# Antibody recognition of a response regulatory domain-containing protein

The target was a response regulatory domain-containing protein (residues unprefixed): MTMHPPATVLVVEDEAFLLFAIADELREAGFDVLEATNADQAIRFLEARQDIAILFTDIDMPGSMDGLRLSAAVRDRWPPIKIIITSGKRQPAQDAMPSGGVFLPKPYAPVTVAATIHGLLAWRTPAVKDR

The starting antibody Fv (heavy chain H:, light chain L:, each numbered sequentially): VH: EVQLVESGGGLVQPGGSLRLSCAASGFKFSYFPMNWVRQAPGKGLEWVGQINVTPLGYTTHYAESVKGRFTISRDDSKNSLYLQMNSLKTEDTAVYYCARTDEHNPLIAYWGQGTTVTVSS VL: DIVMTQTPLSLSVTPGQPASISCKSSQSVVNFFGKTLFNWVLQKPGQSPQRLIYEGSNRDSGVPDRFSGSGSGTDFTLKISRVEAEDVGVYYCMQAYDDYTFGQGTKLEIK

This is the structural model for those sequences.
Amino acid sequence: MTMHPPATVLVVEDEAFLLFAIADELREAGFDVLEATNADQAIRFLEARQDIAILFTDIDMPGSMDGLRLSAAVRDRWPPIKIIITSGKRQPAQDAMPSGGVFLPKPYAPVTVAATIHGLLAWRTPAVKDR
Amino acid sequence: EVQLVESGGGLVQPGGSLRLSCAASGFKFSYFPMNWVRQAPGKGLEWVGQINVTPLGYTTHYAESVKGRFTISRDDSKNSLYLQMNSLKTEDTAVYYCARTDEHNPLIAYWGQGTTVTVSS
Amino acid sequence: DIVMTQTPLSLSVTPGQPASISCKSSQSVVNFFGKTLFNWVLQKPGQSPQRLIYEGSNRDSGVPDRFSGSGSGTDFTLKISRVEAEDVGVYYCMQAYDDYTFGQGTKLEIK
């Protein structure tokens, strides 16, 4: 049997319809999806789970922190997690992005999100000396 | 039903150029980083290089033995992977394989049939 | 670069007898999430390579249960409980933790 455990994607989006739509698309693409509507829920998942491979977060979220602050905390506390940031606004300056983070502008095509995740997961792991 | 079919191999003189193609079918080609791997006659397998997916800028990475001489490209609209080989050397003589990663990790899951490149005077 | 060292480089086995192939990596090939980035690949005579064992221990679809992979971190073993004529070929280990490197290959022949 060639069953692989699916890679787990944490999606953080405060708009419920958009959260459901992207989560559904990612599940159809073969991912396990955790859904959070704010940074506090996202942090609770990250502290409870050891298998989250991807953070996919909106920047513009109400609550204790926005998506850029969330992504910086994730880069600091869980360095192996790959980070995708999305917004309907302009991309943040490169120095405001978390190291190795990828920006996808809204509106995004579902195939683009899935391809981005596959590429992040299946690309070579940088050697320690290349970081 | 993943299928990878290489073509474009042949005989070429040292210093020459050759372009290999790989036709992919049976999967969503645009979702996957793609690899070239080669095997010299009577020798083992050697990775040549990898190209990433479009949203990640089609970034490439190459083995030291081919850097500056080989260029990997892809055309997602044609489900095709390419290897442009310039300044060919006799040690580039090999069967060249197109290879696809596994779904959620960089391990290679699928191999093509191979195309033979012979670099000889 | 991660060096993959296979032993032996050649095996000659009487049909029905077991075979064992070892592969040692120069460093661990297990990533942060515990995923072992290590495959066994078989190349039968005149054919292209094909995946045999993925992630250290999982048989690929269609691979007979007489094949088994084991190991952890740096030391990996492929075992064939009863060698058959169709098992002839060259067996390669490979890692994908830091770029891609392959072992030298182990040629399996029937006595």
């Amino acid at each position: 049997m060639t069953m692989h455990p699916p890679a787990t994607v944490l999606v953080v989006e405060d708009e419920a319809f958009l959260l459901f739509a992207i989560a559904d698309e990612l599940r159809e693409a073969g991912f396990d999806v955790l859904e959070a509507t704010n940074a506090d829920q996202a942090i609770r998942f990250l502290e409870a789970r050891q298998d989250i491979a991807i953070l996919f977060t909106d920047i513009d979220m109400p609550g204790s922190m926005d998506g850029l602050r969330l992504s910086a905390a994730v880069r600091d506390r869980w360095p192996p997690i790959k980070i995708i940031i999305t917004s309907g606004k302009r991309q943040p300056a490169q120095d405001a992005m978390p190291s190795g983070g990828v920006f996808l502008p809204k509106p995004y095509a579902p195939v683009t999100v899935a391809a981005t995740i596959h590429g992040l997961l299946a690309w070579r792991t940088p050697a320690v000396k290349d970081r | 039903e993943v299928q990878l079919v290489e073509s474009g191999g042949g005989l070429v003189q040292p210093g020459g150029s050759l372009r290999l193609s790989c036709a992919a079918s049976g999967f969503k080609f645009s979702y996957f980083p793609m690899n070239w791997v080669r095997q010299a006659p009577g020798k083992g397998l050697e990775w040549v290089g990898q190209i990433n997916v479009t949203p990640l800028g089609y970034t490439t990475h190459y083995a030291e033995s081919v850097k500056g001489r080989f260029t990997i490209s892809r055309d997602d609209s044609k489900n095709s992977l390419y290897l442009q080989m310039n300044s060919l050397k006799t040690e580039d003589t090999a069967v060249y394989y197109c290879a696809r990663t596994d779904e959620h990790n960089p391990l290679i899951a699928y191999w093509g049939q191979g195309t033979t490149v012979t670099v000889s005077s | 670069d991660i060096v993959m060292t296979q032993t032996p480089l050649s095996l000659s086995v009487t049909p029905g007898q077991p075979a064992s192939i070892s592969c040692k990596s120069s460093q661990s090939v297990v990533n942060f999430f515990g995923k072992t980035l290590f495959n066994w690949v078989l190349q039968k005579p005149g054919q292209s390579p094909q995946r045999l064992i993925y992630e250290g221990s999982n048989r690929d679809s269609g691979v007979p249960d007489r094949f088994s992979g084991s190991g952890s971190g740096t030391d990996f073993t492929l075992k064939i409980s009863r060698v058959e004529a169709e098992d002839v070929g060259v067996y390669y280990c490979m890692q994908a933790y830091d770029d891609y490197t392959f072992g030298q290959g182990t040629k399996l022949e029937i006595k």

All structures and binding effects described here were predicted, and none was measured.

## The helix face and the light-chain rim

Trial 1 combined Y to W at position H:31, E to K at H:103, F to D at L:32 and A to G at L:96. H:Y31 had rested against the helical residues A114, A115 and H118, H:E103 had made a backbone hydrogen bond to H118, and L:F32 had touched P80. L:A96 had no steady partner. With these mutations, predicted affinity fell sharply relative to the starting design, which remained the reference, or best design so far. No reliable pose emerged, and no single mutation could be blamed.

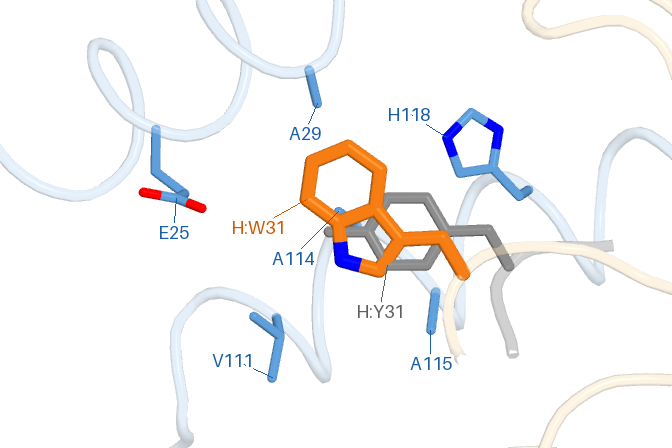
Y to W at H:31 near A114, A115 and H118, with the old side chain gray, the new one orange and target residues blue. Each close-up shows one of several predicted models, with close polar atoms joined by dashes; the text goes by what most predictions agree on, which may be fewer bonds.

Trial 2 isolated F to D at position L:32, removing the ring that lay against P80. Under this mutation, the modelled interface became weaker. The binder could not be placed with confidence, but a carboxylate may have been a poorer partner for the nonpolar proline, at least in this background.

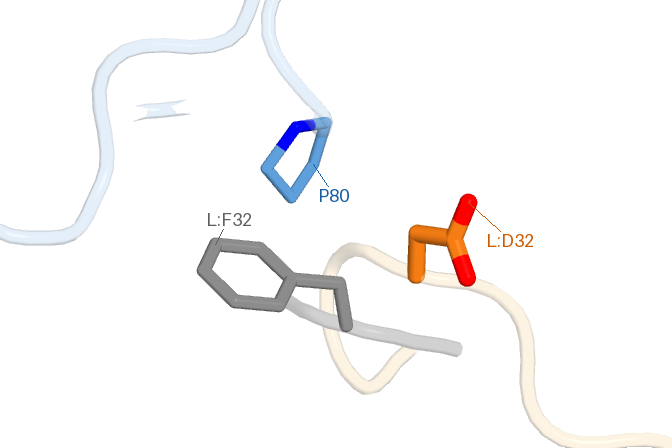
F to D at L:32, beside target P80.

Trial 3 paired Q to L at position H:50 with F to A at L:32, where the old residues had touched W123 and P80, respectively. The pair amounted to a large downgrade in predicted binding. No dependable pose was found. Leucine gave up a polar amide and alanine an aromatic surface, and either loss could have mattered.

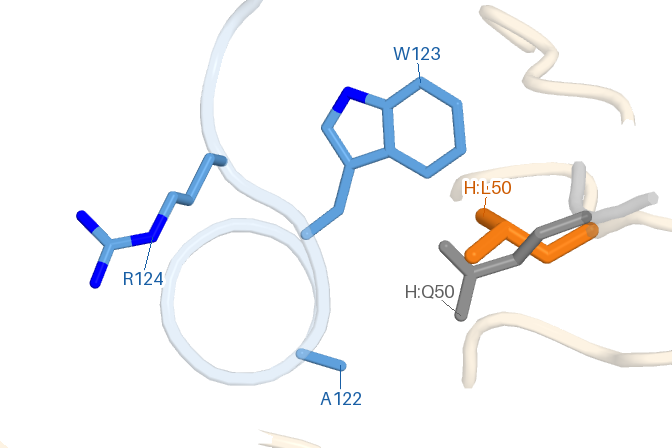
Q to L at H:50, with target A122, W123 and R124.

Trial 4 introduced Y to T at position L:54, E to Q at L:55, D to N at L:60 and D to Y at L:98. L:Y54 had contacted T2 and H4 and hydrogen-bonded to the M3 backbone. L:E55 had hydrogen-bonded to H4, L:D98 had touched A127, and L:D60 had no lasting contact. If these mutations were made, binding was expected to be far poorer. The geometry was uncertain, though a looser hold on the target's N-terminus or the removal of three negative charges might have contributed.

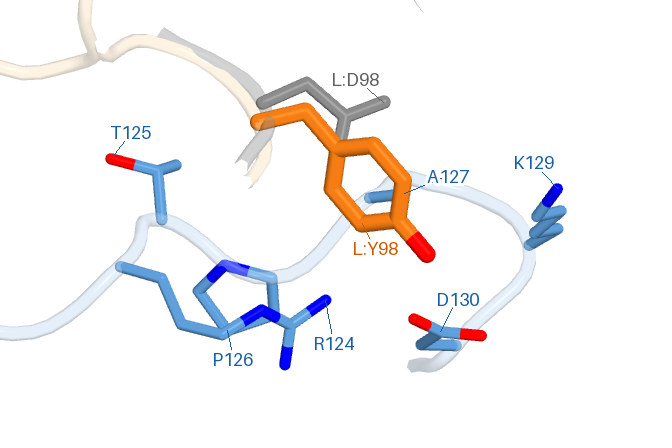
D to Y at L:98, overlaid on the earlier design's pose near target P126, A127 and K129.

## Around H118 and A122

Trial 5 made only E to Q at position H:103, whose backbone had hydrogen-bonded to H118. Through this mutation, predicted affinity rose, and the variant became the reference. Glutamine kept the same backbone bond, so the contacts did not explain the gain. A neutral amide may have been easier to desolvate in this setting.

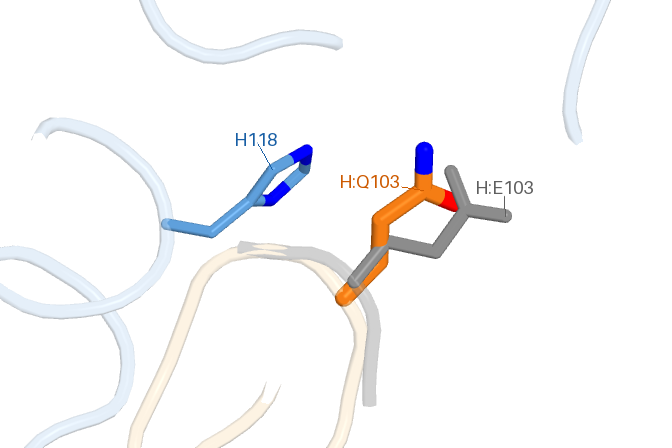
E to Q at H:103, beside target H118.

Trial 6 combined Q to V at position H:50, T to S at H:101, Q to T at H:103 and Y to V at L:54. In the reference, H:Q50 lay against W123 and R124 and hydrogen-bonded to the backbones of A122 and R124. The other three met A122, H118 and H4, respectively. Under these mutations, the computed interface became much weaker, with no trustworthy pose. All four side chains shrank, perhaps leaving some partners out of reach.

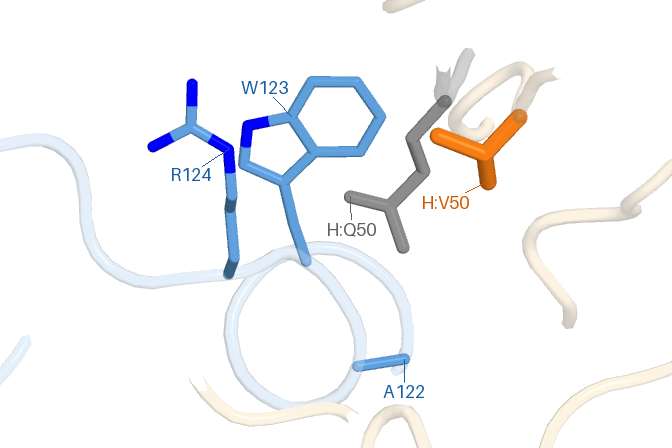
Q to V at H:50, near target A122, W123 and R124.

Trial 7 made S to G at position H:30, Y to F at H:31, N to F at H:105 and Y to D at L:100. H:Y31 had covered V111, A114, A115 and H118, and L:Y100 had leaned on R124. H:S30 had only grazed A115, as H:N105 had L121 and A122. The set was a major downgrade to predicted binding. Without a settled pose, the effects of the four mutations could not be traced.

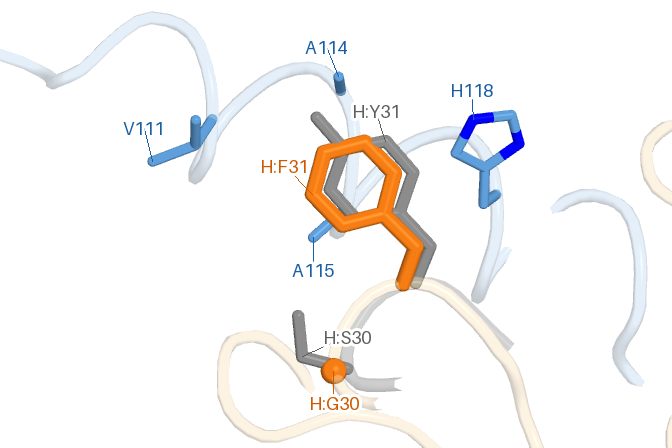
Y to F at H:31 and S to G at H:30, with target V111, A114, A115 and H118.

## The nonpolar patches at F31, P80 and W123

Trial 8 paired H to Y at position H:104 with F to V at L:33. H:H104 had sat among P6, A7, F31 and L121, hydrogen-bonding to the A7 backbone, while L:F33 had covered I52, A53, P80 and I81. With both made, binding was predicted to be poorer. Tyrosine lost L121 and bonded to the backbone of G30 instead of A7, and valine touched only D51. Although L:F32 gained I81, contacts with R124 and T125 were lost elsewhere. Reduced nonpolar burial at either mutated site was a plausible cause.

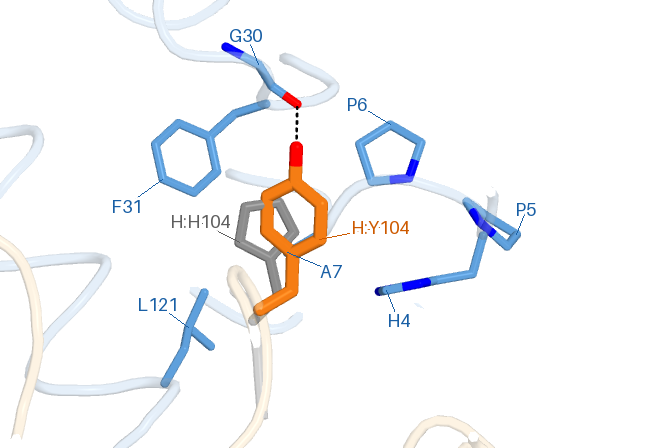
H to Y at H:104, among target P6, A7, G30, F31 and L121.

Trial 9 combined P to V at position H:33, Q back to E at H:103, N to D at L:31 and F to D at L:32. H:P33 had contacted G119, A122 and W123, H:Q103 had bonded to H118, and L:F32 had touched P80, while L:N31 had no stable contact. Through these mutations, predicted affinity rose, and all four passed into the reference.

H:V33 held A122 and W123, H:E103 kept the backbone bond, L:D32 still met P80, and L:D31 brushed R124. That arginine gained H:P106 and L:L37 as partners while losing contact with H:Q50 and a hydrogen bond to H:H61. Since single mutations had favored glutamine at H:103 and phenylalanine at L:32, the gain may have come from valine's fit or from added negative charge near R124. Neither was isolated.

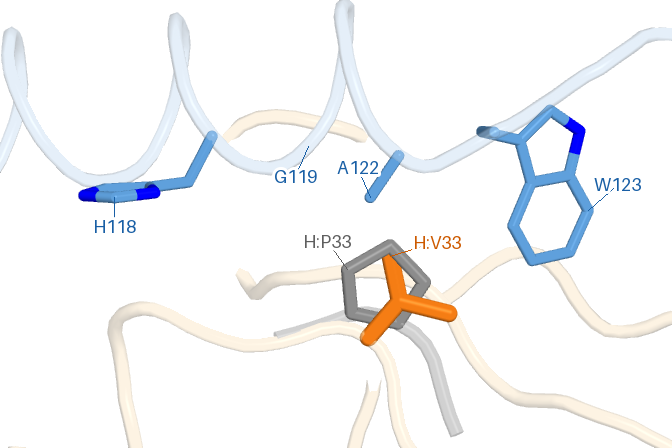
P to V at H:33, beside target G119, A122 and W123.

Trial 10 made Y to F at position H:31 and P to W at H:55. Both old residues had lain along the helix, tyrosine against V111, A114, A115 and H118, and proline against T112 and A115. Under this pair, the predicted interface became far weaker, and no convincing pose remained. Tryptophan may have been too bulky, although the missing tyrosine hydroxyl could also have counted.

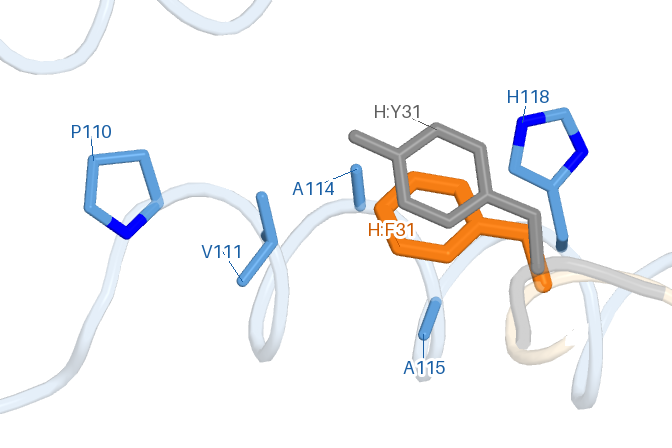
Y to F at H:31, overlaid on the earlier design's pose near target V111, A114, A115 and H118.

Trial 11 joined K to D at position H:28, which had no consistent target contact, with T to I at H:101, which had touched A122. This was a steep downgrade to computed binding. The pose was unresolved, leaving crowding at A122 and the charge reversal as possible causes.

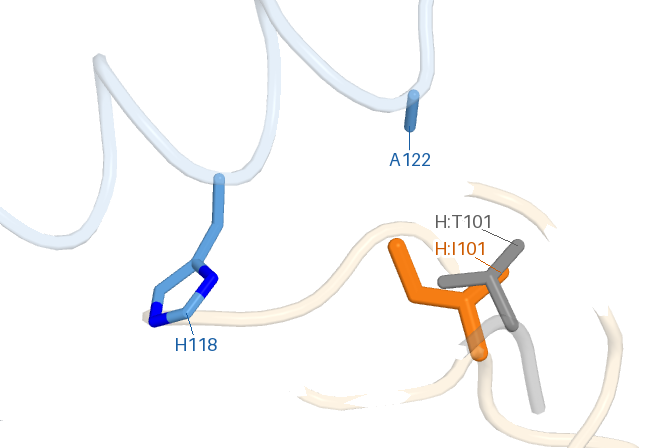
T to I at H:101, near target H118 and A122.

Trial 12 introduced V to W at position H:33 and F to W at L:33. The valine had met A122 and W123, and the phenylalanine A53, P80 and I81. If both were made, binding was expected to be much poorer. No reliable placement was obtained, and at least one site may have lacked room for an indole ring.

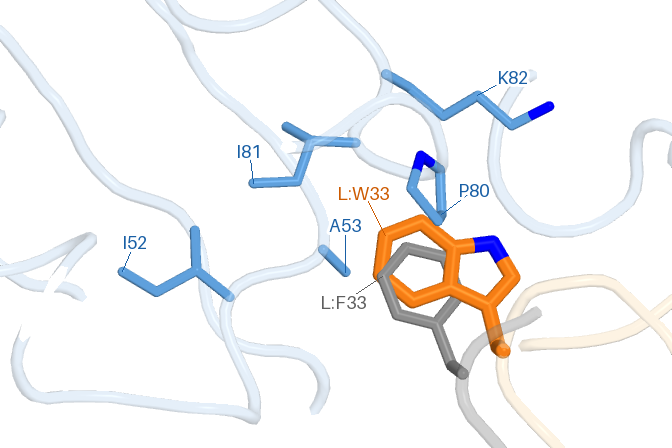
F to W at L:33, with target I52, A53, P80 and I81.

Trial 13 paired L to M at position H:56 with H to F at H:104. The leucine had touched V102, G119 and L120, and the histidine P6, A7, F31 and L121, with a hydrogen bond to the A7 backbone. With the binder so modified, predicted affinity rose, and both mutations entered the reference.

Methionine kept leucine's partners. Phenylalanine gave up the hydrogen bond but retained the packing and added H118. Nearby, H:N52 gained a hydrogen bond to the G119 backbone as H:V53 lost touch with that residue. A nonpolar ring plausibly suited the largely hydrophobic site, though methionine's flexibility could equally have helped.

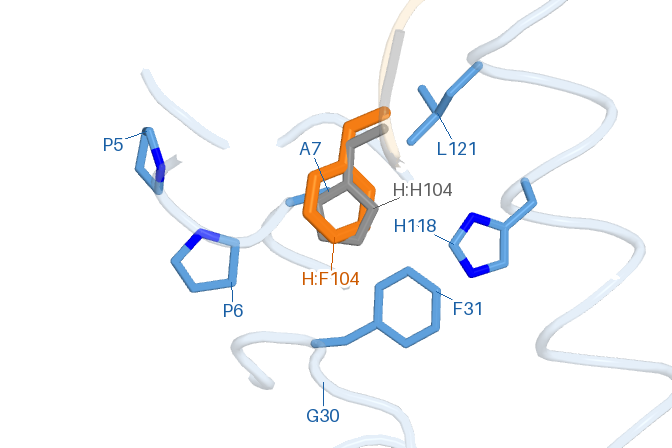
H to F at H:104, among target P6, A7, F31, H118 and L121.

## The loop around R124

Trial 14 combined P to D at position H:106, D to Y at L:31, Y to N at L:54 and Y to I at L:97. H:P106 had rested on A122 and R124, L:D31 had skimmed R124, and L:Y54 had touched H4. L:Y97 had held R124 through packing and a backbone hydrogen bond. Under these mutations, the modelled interface became much weaker.

The pose shifted. H:D106 hydrogen-bonded to H118 and, through its backbone, to R124, while L:Y31 bonded to the P80 backbone. L:N54 kept H4, but L:I97 had no steady partner. H:Y31 lost A115, H:V33 lost W123, and H:D102 lost its bond to H4. The new polar contacts apparently did not repay these losses.

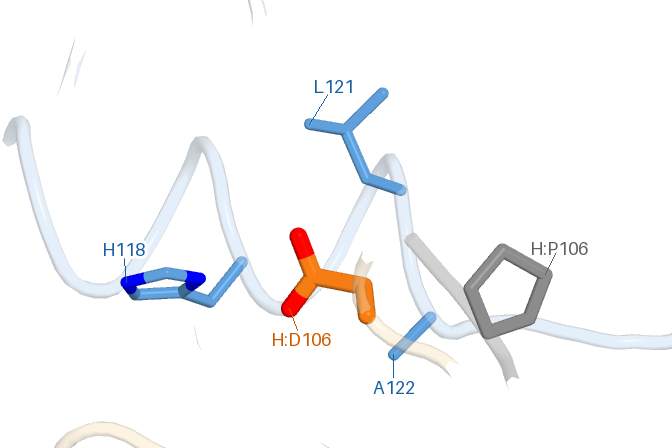
P to D at H:106 near target H118, L121 and A122, with the old binder laid onto the new pose.

## The interface as a whole

The best design came from trial 13, with predicted binding far better than at the start. It carried H:V33, H:M56, H:F104, L:D31 and L:D32.

Its sequence was: VH: EVQLVESGGGLVQPGGSLRLSCAASGFKFSYFVMNWVRQAPGKGLEWVGQINVTPMGYTTHYAESVKGRFTISRDDSKNSLYLQMNSLKTEDTAVYYCARTDEFNPLIAYWGQGTTVTVSS VL: DIVMTQTPLSLSVTPGQPASISCKSSQSVVDDFGKTLFNWVLQKPGQSPQRLIYEGSNRDSGVPDRFSGSGSGTDFTLKISRVEAEDVGVYYCMQAYDDYTFGQGTKLEIK

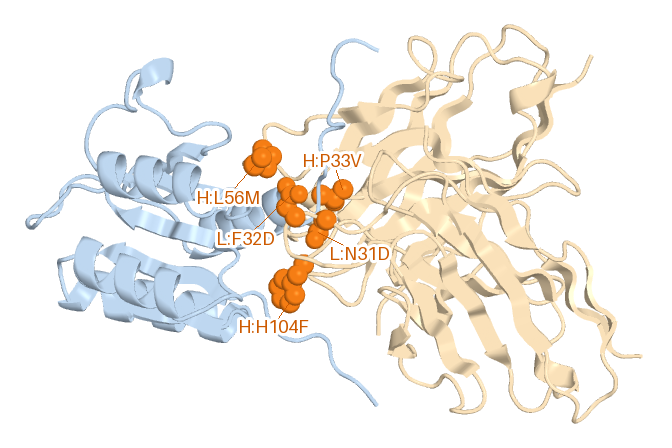
The whole final complex, with the target pale blue, the binder pale orange and side chains that differ from the start as orange spheres.

The predictions favored a closely fitted, mostly nonpolar surface over the target's V111 to W123 stretch and its neighboring patches. Aromatic rings served at three sites: H:Y31 along the helix, H:F104 among P6, F31 and L121, and L:F33 against A53 and P80. Compact residues suited H:33, H:55 and H:101, with an aliphatic chain at H:56. Around this core, H:Q50 met W123, H:P106 and L:Y97 held R124, and L:Y54 and H:D102 held H4. Hydrogen bonds linked H:N52 to G119 and the H:103 backbone to H118.

They disfavored variants with tryptophan at these close-fitting sites, or with smaller residues in place of the rings at L:33, L:54 and L:97, although all such evidence came from combined mutations. Charge preferences appeared to depend on context: aspartate at L:32 weakened predicted binding alone, yet belonged to the most favored design.